# Antibody Fv designs against a Flavobacteriales plasmid stabilization system protein

The target is a plasmid stabilization system protein from Flavobacteriales.

Target sequence: MSYNVVYHTQVKNDVLRAKGWYKTKQSGLEKHFSAAVTDTIKALISNPFLFEVKYKTVRTAYTAVFPYAVHYHVNEETKTITVLGVFHTALSPENWLKRQ

Starting Fv, numbered sequentially along each chain: VH: EVQLVESGGGLVQPGGSLKLSCAASGFDFSYFWMNWVRQAPGKGLEWVARILTKSASYDTYYADSVKDRFTISRDDSKNTAYLQMNNLKTEDTAVYYCARDMVPNLANFDYWGQGTLVTVSS VL: QTVVTQEPSLTVSPGGTVTLTCGSSTGIDGNIPTANWVQQKPGQAPRGLIGSTNIRVSGTPARFSGSLLGGKAALTLSGVQPEDEAEYYCLLDYVSGMVFGGGTKLTVL

The predicted pose of the binder on its target:
């Protein structure tokens, strides 16, 4: 259960971009979005295999309600979880495949 | 195995109160939003209330039909959600389900409990 | 108050294809609200099928698919089986609440 977690350098920007959009739609929605992402990350850290593999070795963990997924992979040898991105579920694969 | 088990239903007179419990197991309850959904006999599903997580300050939301009469709460240390129902009316008669928010790709997952019946009748 | 509209009933032959729709007055565009689909068989608790408009819940048979169609959410069953006879609820999730449609009773004849 004791995994190290590392984040791709663009993950913060993924979240900030989505938050900015939700704020323009309704004040307060951006806070619920960021809370949903936080809870999704906490859930996958507590059980890294909870979410199924989507492509190659990358798993996707969907956030509650919001149409976003946390893309991550698990290296069992190093006990490391790498968060690759936080992407809208309709986003083209080209955009998230670059993060590997 | 993921389970949600509702309890606390029963027969109550109009104006009375009941408290429902939803005991969760098989997943990390504290990171998931929880809902109550009800179904009156022979009718469709109706959302009742939602409680968010600690990360969202445990924010709560209610259907207009139950606002100010029902209170949703959670105790993360007990993996349990609650629905306090006050000033009950005959139209509150239903099977009450607790449900975890749908998280689409979880394996061997059941979002819903089996329900507990609340009957409000003289 | 938001009203979510579904066909009251549909009939399909075994092996056939049927599409159920879910609409609201403000349209559904693949963001908030997100559309979810729930199956309920007689005498049973509901079961989640599709979340986030088009993502199958784990264990949902591949013959079920979710999509957007002309500003509505759609659930398509391809190669319908007799056990798919059930009531299907659309659920729109606005974060601050959810709204169920009236349900579609699917008959497999």
């Amino acid at each position: 259960m004791s995994y190290n977690v590392v984040y791709h350098t663009q993950v913060k920007n993924d979240v900030l971009r989505a938050k900015g959009w939700y704020k323009t739609k309704q004040s307060g929605l951006e806070k619920h979005f960021s809370a949903a992402v936080t809870d999704t990350i906490k859930a996958l850290i507590s059980n890294p295999f909870l979410f199924e593999v989507k492509y190659k070795t990358v798993r996707t963990a969907y956030t509650a309600v919001f149409p976003y997924a946390v893309h991550y992979h698990v290296n069992e040898e190093t006990k490391t979880i790498t968060v690759l991105g936080v992407f809208h579920t309709a986003l083209s694969p080209e955009n998230w495949l670059k993060r590997q | 195995e993921v389970q949600l088990v509702e309890s606390g239903g029963g027969l109550v007179q109009p104006g009375g109160s009941l408290k429902l419990s939803c005991a969760a197991s098989g997943f990390d309850f504290s990171y998931f939003w929880m809902n109550w959904v009800r179904q009156a006999p022979g009718k469709g599903l109706e959302w009742v209330a939602r409680i968010l997580t600690k990360s969202a300050s445990y924010d709560t939301y209610y259907a207009d039909s139950v606002k100010d009469r029902f209170t949703i709460s959670r105790d993360d240390s007990k993996n349990t959600a609650y629905l306090q129902m006050n000033n009950l009316k005959t139209e509150d008669t239903a099977v009450y389900y607790c449900a975890r928010d749908m998280v689409p790709n979880l394996a061997n997952f059941d979002y819903w409990g089996q329900g507990t019946l609340v009957t409000v009748s003289s | 108050q938001t009203v979510v509209t579904q066909e009251p009933s549909l009939t399909v032959s075994p092996g056939g294809t049927v599409t159920l729709t879910c609409g609201s007055s403000t349209g559904i565009d693949g963001n908030i609200p997100t559309a979810n689909w729930v199956q309920q068989k007689p005498g049973q608790a509901p079961r989640g099928l599709i979340g986030s408009t088009n993502i199958r819940v784990s264990g949902t048979p591949a013959r079920f698919s979710g999509s957007l169609l002309g500003g509505k959410a759609a659930l398509t069953l391809s190669g319908v089986q007799p056990e798919d006879e059930a009531e299907y609820y659309c659920l729109l999730d606005y974060v601050s609440g959810m709204v169920f449609g009236g349900g579609t009773k699917l008959t497999v004849l």

All structures and binding effects described here are computational predictions, not measurements.

## The VH loops and VL CDR-L1

The first design makes the swap VH R50→N in CDR-H2, where the arginine only grazes target V65. Compared with the starting Fv, which is the initial baseline, its predicted binding is far worse. No reliable bound arrangement emerges. So light a contact does not explain the loss, but the long, charged side chain may support the surrounding loops in a way asparagine cannot.

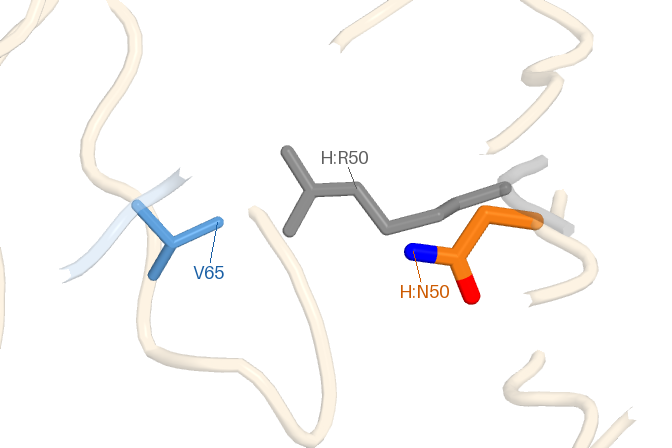
VH R50→N beside target V65, with the old side chain in gray, the new one in orange and the target in blue. These views use one predicted model apiece and draw its polar contacts as dashes; the text counts only contacts that most of the models share.

In CDR-H1, VH D28→P replaces an aspartate that hydrogen-bonds to target S46. Where this swap is made, predicted affinity climbs, and the design becomes the baseline. Proline gives up the hydrogen bond and rests against target A43 and L50. Its nonpolar ring probably suits that hydrophobic patch better than a carboxylate does, and may also stiffen the loop.

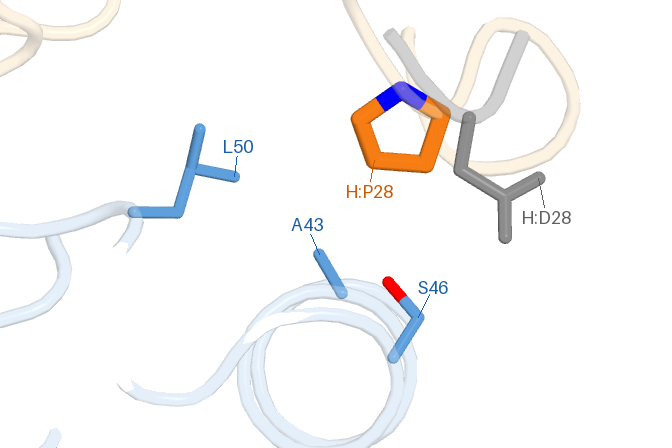
VH D28→P with target A43, S46 and L50.

VH V103→L lengthens a CDR-H3 side chain that lies against target Y62. In terms of modelled binding, this is a step backward, so valine stays. Leucine still meets Y62, while the backbone of VL G30 loses its hydrogen bond to target H88. The larger side chain may shift how the Fv sits without gaining a new partner.

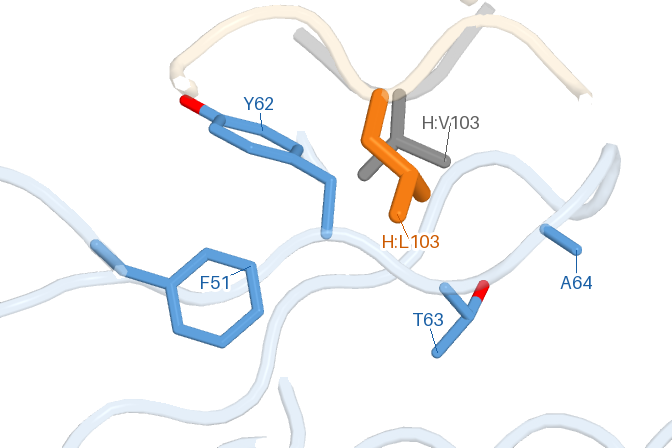
VH V103→L among target F51, Y62, T63 and A64.

VH F32→W / VL G30→H changes a phenylalanine that brushes target A43 and a glycine whose backbone bonds to target H88. Grafting the pair onto the baseline leaves its predicted grip about the same, and neither swap is kept. Tryptophan sits more fully against A43, and histidine retains the bond to H88, plausibly because a backbone bond needs no particular side chain.

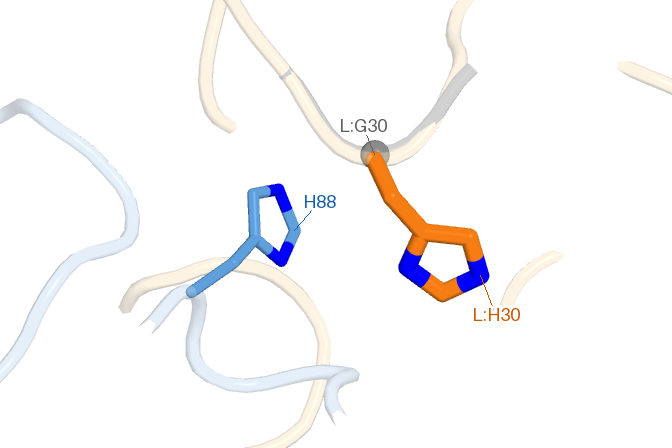
VL G30→H next to target H88.

## Around target D39

VH T53→Y replaces a CDR-H2 threonine that both touches and hydrogen-bonds to D39 on a target helix. With tyrosine in place, predicted binding falls steeply, and threonine is retained. The complex cannot be modelled with confidence. Tyrosine also carries a hydroxyl, but at the end of a bulky ring that is probably too long to fit against the helix.

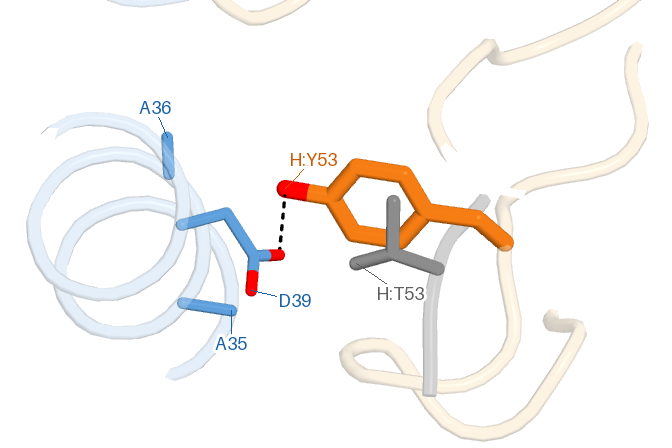
VH T53→Y facing target A35, A36 and D39.

VH Y31→W enlarges the CDR-H1 ring that lies along target D39, K42 and A43. Set against the baseline, the design is predicted to bind worse and is dropped. Tryptophan touches target A43 and S46 but leaves D39 and K42. Contacts shift elsewhere too, with some new VH packing but the loss of VL hydrogen bonds to target Y22 and H88. The wider ring seems to reseat the Fv less favorably.

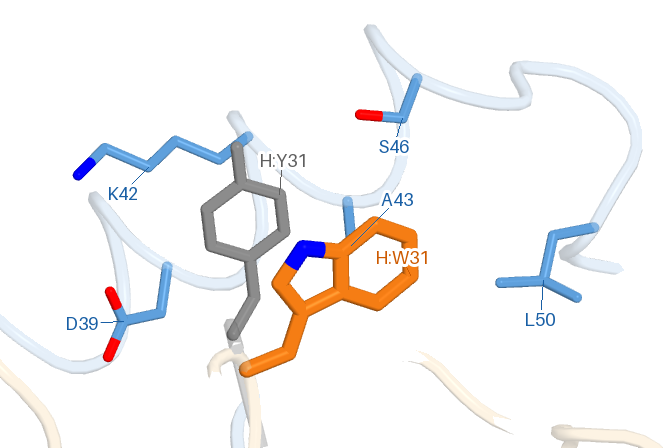
VH Y31→W with target D39, K42, A43, S46 and L50.

VH Y31→K puts a flexible, positive side chain in place of the same tyrosine on target D39, K42 and A43. Here computed affinity drops sharply, so tyrosine stays. Lysine touches only target K42, which shares its charge, and the VL contacts around target Y22 and H88 rearrange. Together with the tryptophan result, this suggests that the helix favors a flat ring of tyrosine's size.

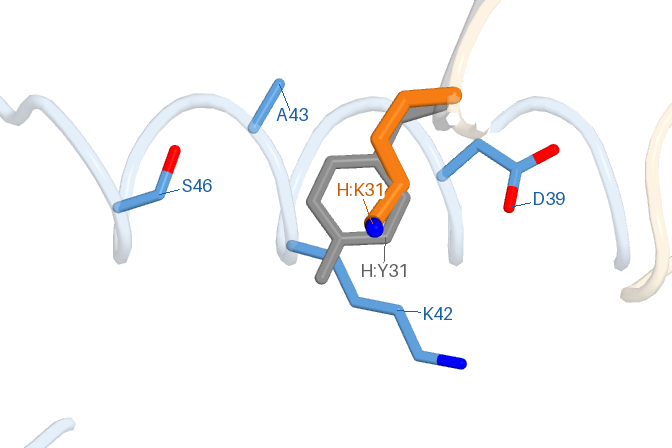
VH Y31→K with target D39, K42, A43 and S46.

## CDR-H3 and CDR-L2 near target E52

VH A107→R / VL N54→S alters two marginal contacts, the alanine's with target E52 and the asparagine's with target T89. For predicted binding, the pair is an improvement over the baseline, and both swaps carry forward. Arginine lightly touches target L50 and E52, while serine has no consistent partner. VL N31 leaves target Y22 and takes over from VL G30 in bonding to target H88. Attraction between arginine and the acidic E52 may help, but neither swap is tested alone.

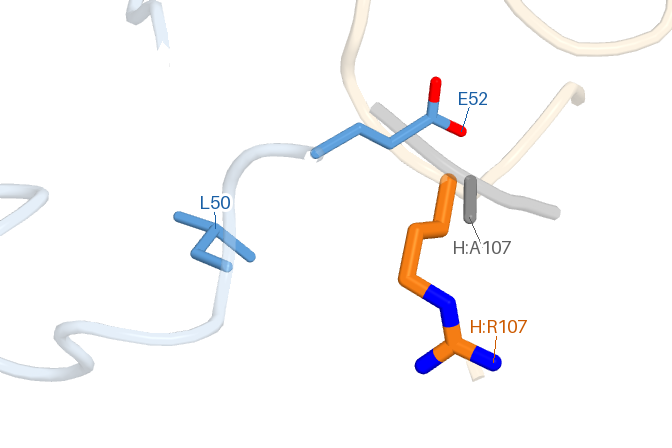
VH A107→R near target L50 and E52.

VH D101→Y / VL S58→H replaces an aspartate that skims target V65 and a serine that hydrogen-bonds to target E52. Adding both leaves the modelled grip essentially unchanged, and the baseline stands. Tyrosine lies against target A64, and histidine keeps the bond to E52 while also leaning on it. The added contact may be worth little, or the two swaps may offset each other.

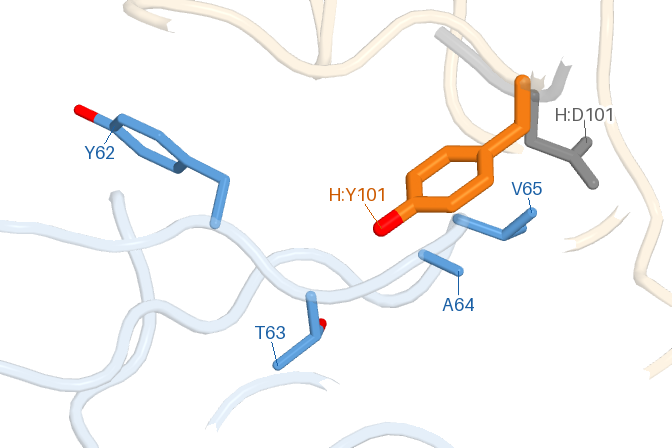
VH D101→Y beside target Y62, T63, A64 and V65.

## Around target V65 and F66

VH R50→F / VL I32→F puts aromatic rings in place of the arginine at the edge of target V65 and the isoleucine against target Y22 and F66. With both in place, expected binding falls a long way, and the pair is discarded. There is no dependable structure to interpret. Losing the arginine is a plausible cause, given the asparagine design, although crowding at VL 32 could contribute.

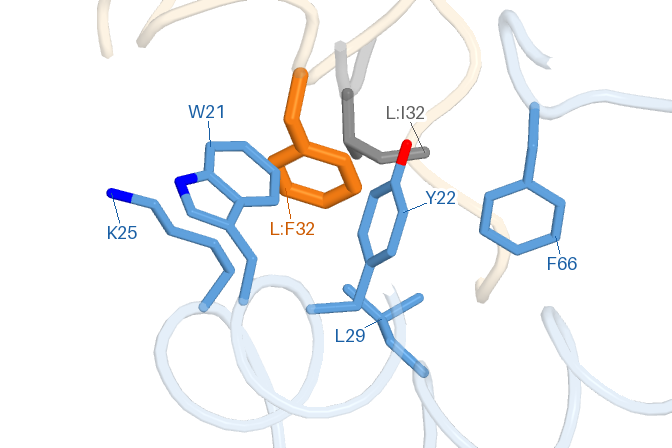
VL I32→F among target W21, Y22, K25, L29 and F66.

VH R50→M changes only that arginine, with its faint contact to target V65. Weighed against the baseline, the design has weaker predicted binding, so arginine remains. Methionine makes no lasting target contact, although VH D101 now meets target A64. A long, neutral chain appears insufficient, which suggests that arginine's charge or hydrogen bonding helps organize the binding site.

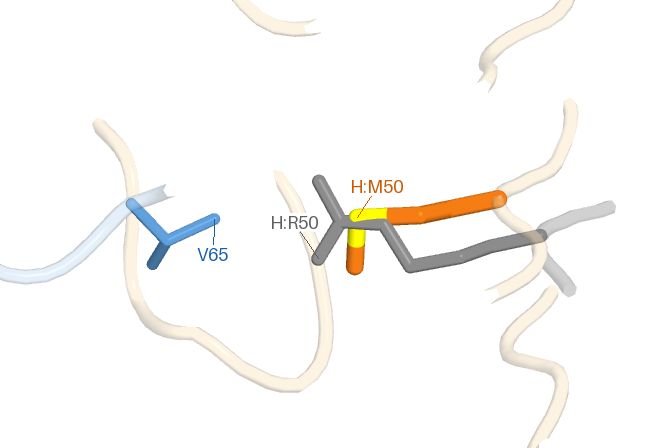
VH R50→M beside target V65.

In CDR-L3, VL D93→N removes the charge from a side chain that sits against target V65. With this swap, predicted affinity climbs, and the design becomes the baseline. Asparagine itself only just reaches V65. Elsewhere, VH R107 gains a hydrogen bond to the backbone of target F49, and VL N31 again touches and bonds to target Y22, while VH L52 loses target H32 and VL V95 loses target L29. A neutral amide probably costs less to bury beside a hydrophobic loop than a carboxylate does.

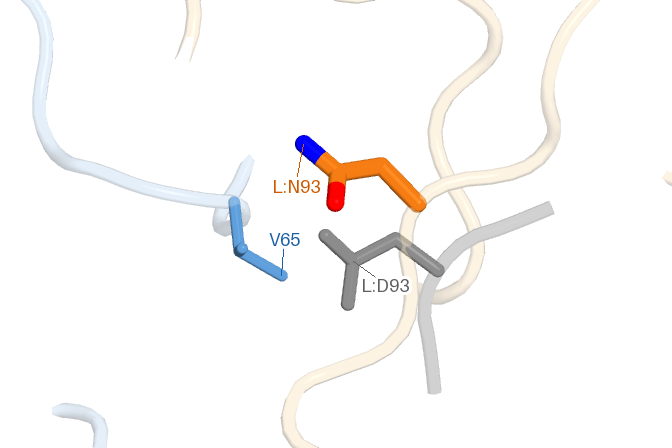
VL D93→N beside target V65.

VL N93→F / VL V95→Y enlarges that asparagine near target V65 along with the valine that contacts target H32 and F66. In predicted binding, the pair is a step back from the baseline and is not kept. Phenylalanine presses on V65, and tyrosine touches and bonds to H32 but gives up F66. VH D59 loses its own bond to H32, and VL N31 lets go of target Y22. The rings may displace better contacts than they add, though their effects cannot be separated.

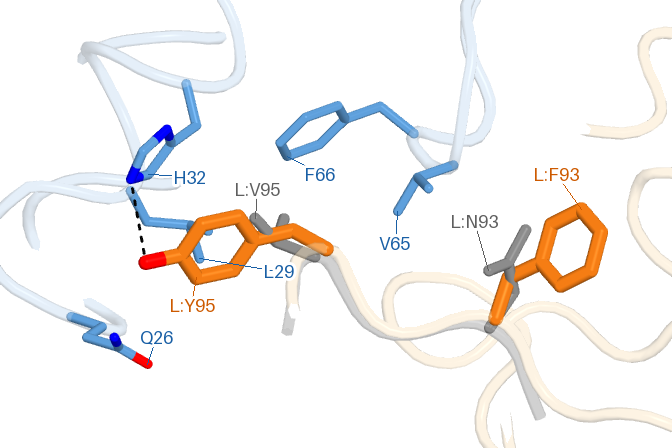
VL N93→F / VL V95→Y with target Q26, L29, H32, V65 and F66.

VL I32→V shortens the CDR-L1 isoleucine, which in this baseline rests on target V65 and F66. The swap leaves the computed grip about where it was, and isoleucine stays. Valine reaches the same residues, so the extra carbon appears dispensable.

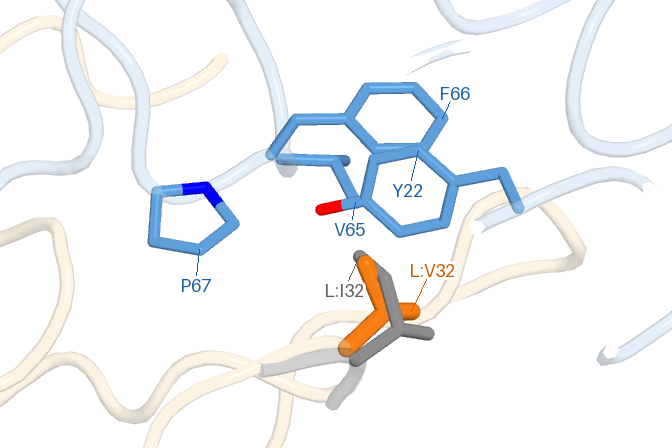
VL I32→V with target Y22, V65, F66 and P67.

VL I32→L instead moves the branch point of that side chain on target V65 and F66. With leucine in place, predicted binding stays level, and the baseline is unchanged. Leucine keeps those contacts and adds target Y22 and L29, but neighboring VL N31 loses its hold on Y22. The gain and the loss may cancel.

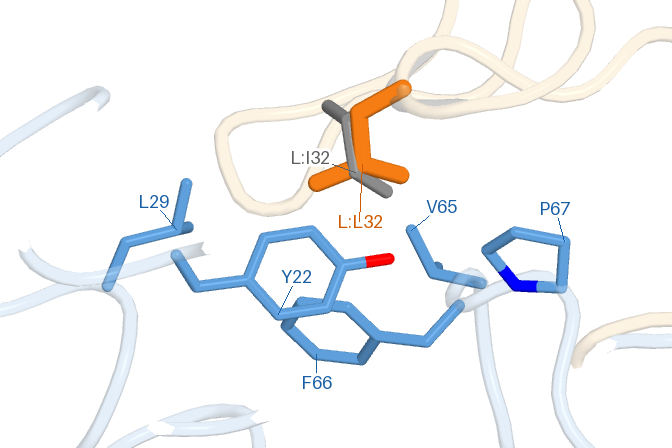
VL I32→L with target Y22, L29, V65, F66 and P67.

## CDR-H3 at target L50 and F51

VH L106→P replaces a leucine nestled against target L50 and F51. Compared with the baseline, its predicted binding is about equivalent, and the swap is not carried forward. Proline keeps only L50, and VH F32 loses its contact with target A43. The contacts do not explain the tolerance, though a stiffer loop might compensate.

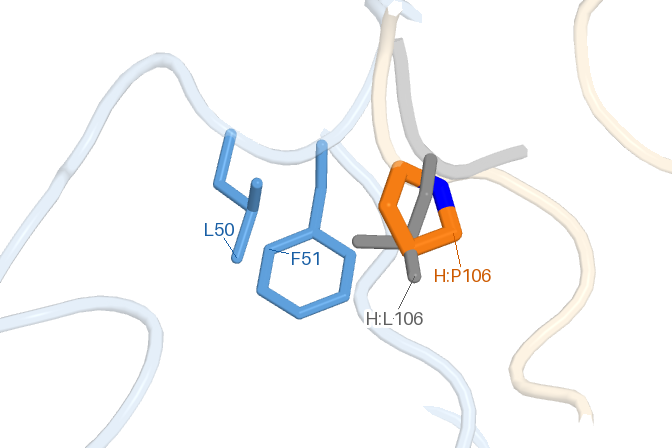
VH L106→P against target L50 and F51.

VH L106→I places an isomer of the same leucine at target L50 and F51. Where this swap is made, modelled affinity is preserved, and leucine is retained. Isoleucine touches both residues and VH N105 gains contact with F51, but VH R107 loses its hydrogen bonds to the backbone of target F49 and L50. This looks like an even trade of hydrogen bonding for packing.

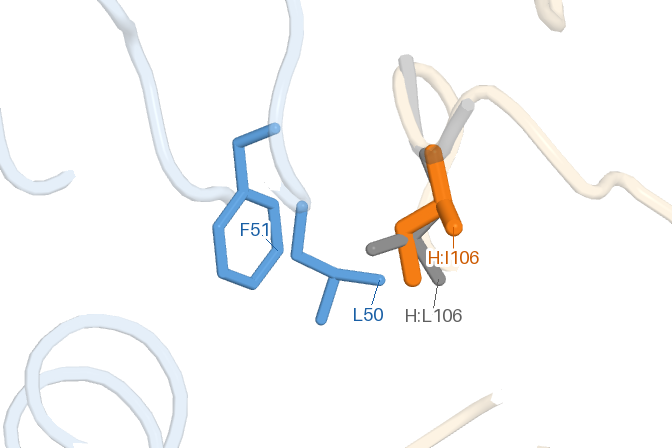
VH L106→I against target L50 and F51.

## The interface as a whole

The best design of the series carries VH D28→P / VH A107→R / VL N54→S / VL D93→N. It is predicted to bind far better than the starting Fv, and its interface is modelled with confidence.

Final sequence: VH: EVQLVESGGGLVQPGGSLKLSCAASGFPFSYFWMNWVRQAPGKGLEWVARILTKSASYDTYYADSVKDRFTISRDDSKNTAYLQMNNLKTEDTAVYYCARDMVPNLRNFDYWGQGTLVTVSS VL: QTVVTQEPSLTVSPGGTVTLTCGSSTGIDGNIPTANWVQQKPGQAPRGLIGSTSIRVSGTPARFSGSLLGGKAALTLSGVQPEDEAEYYCLLNYVSGMVFGGGTKLTVL

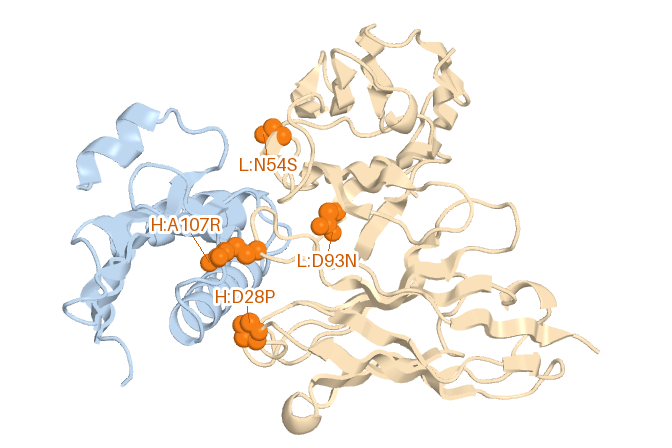
The final complex, with the target in pale blue, the Fv in pale orange and the side chains that differ from the start as orange spheres.

Along the target helix from H32 to S46, the predictions favor small hydroxyl side chains at VH T53 and S55 to bond with target D39, tyrosine at VH 31, and proline at VH 28 against target A43 and L50. In CDR-H3, VH V103, P104 and N105 gather around target Y62, with N105 also bonding to target T60 and E52. VH 106 accepts leucine, isoleucine or proline. VH R107, favored together with VL S54, bonds to the backbone of target F49 and L50, although it lies near the like charge of target R59.

Around target V65 and F66, the predictions favor modestly sized, neutral VL side chains: an aliphatic residue at 32, threonine at 34, asparagine at 93 and valine at 95. VH W33 and D101 hold the same loop at target A64 and V65.

The predictions argue against replacing VH R50, however slight its contact, and against tyrosine at VH 53, tryptophan or lysine at VH 31, leucine at VH 103, and paired aromatic rings at VL 93 and 95.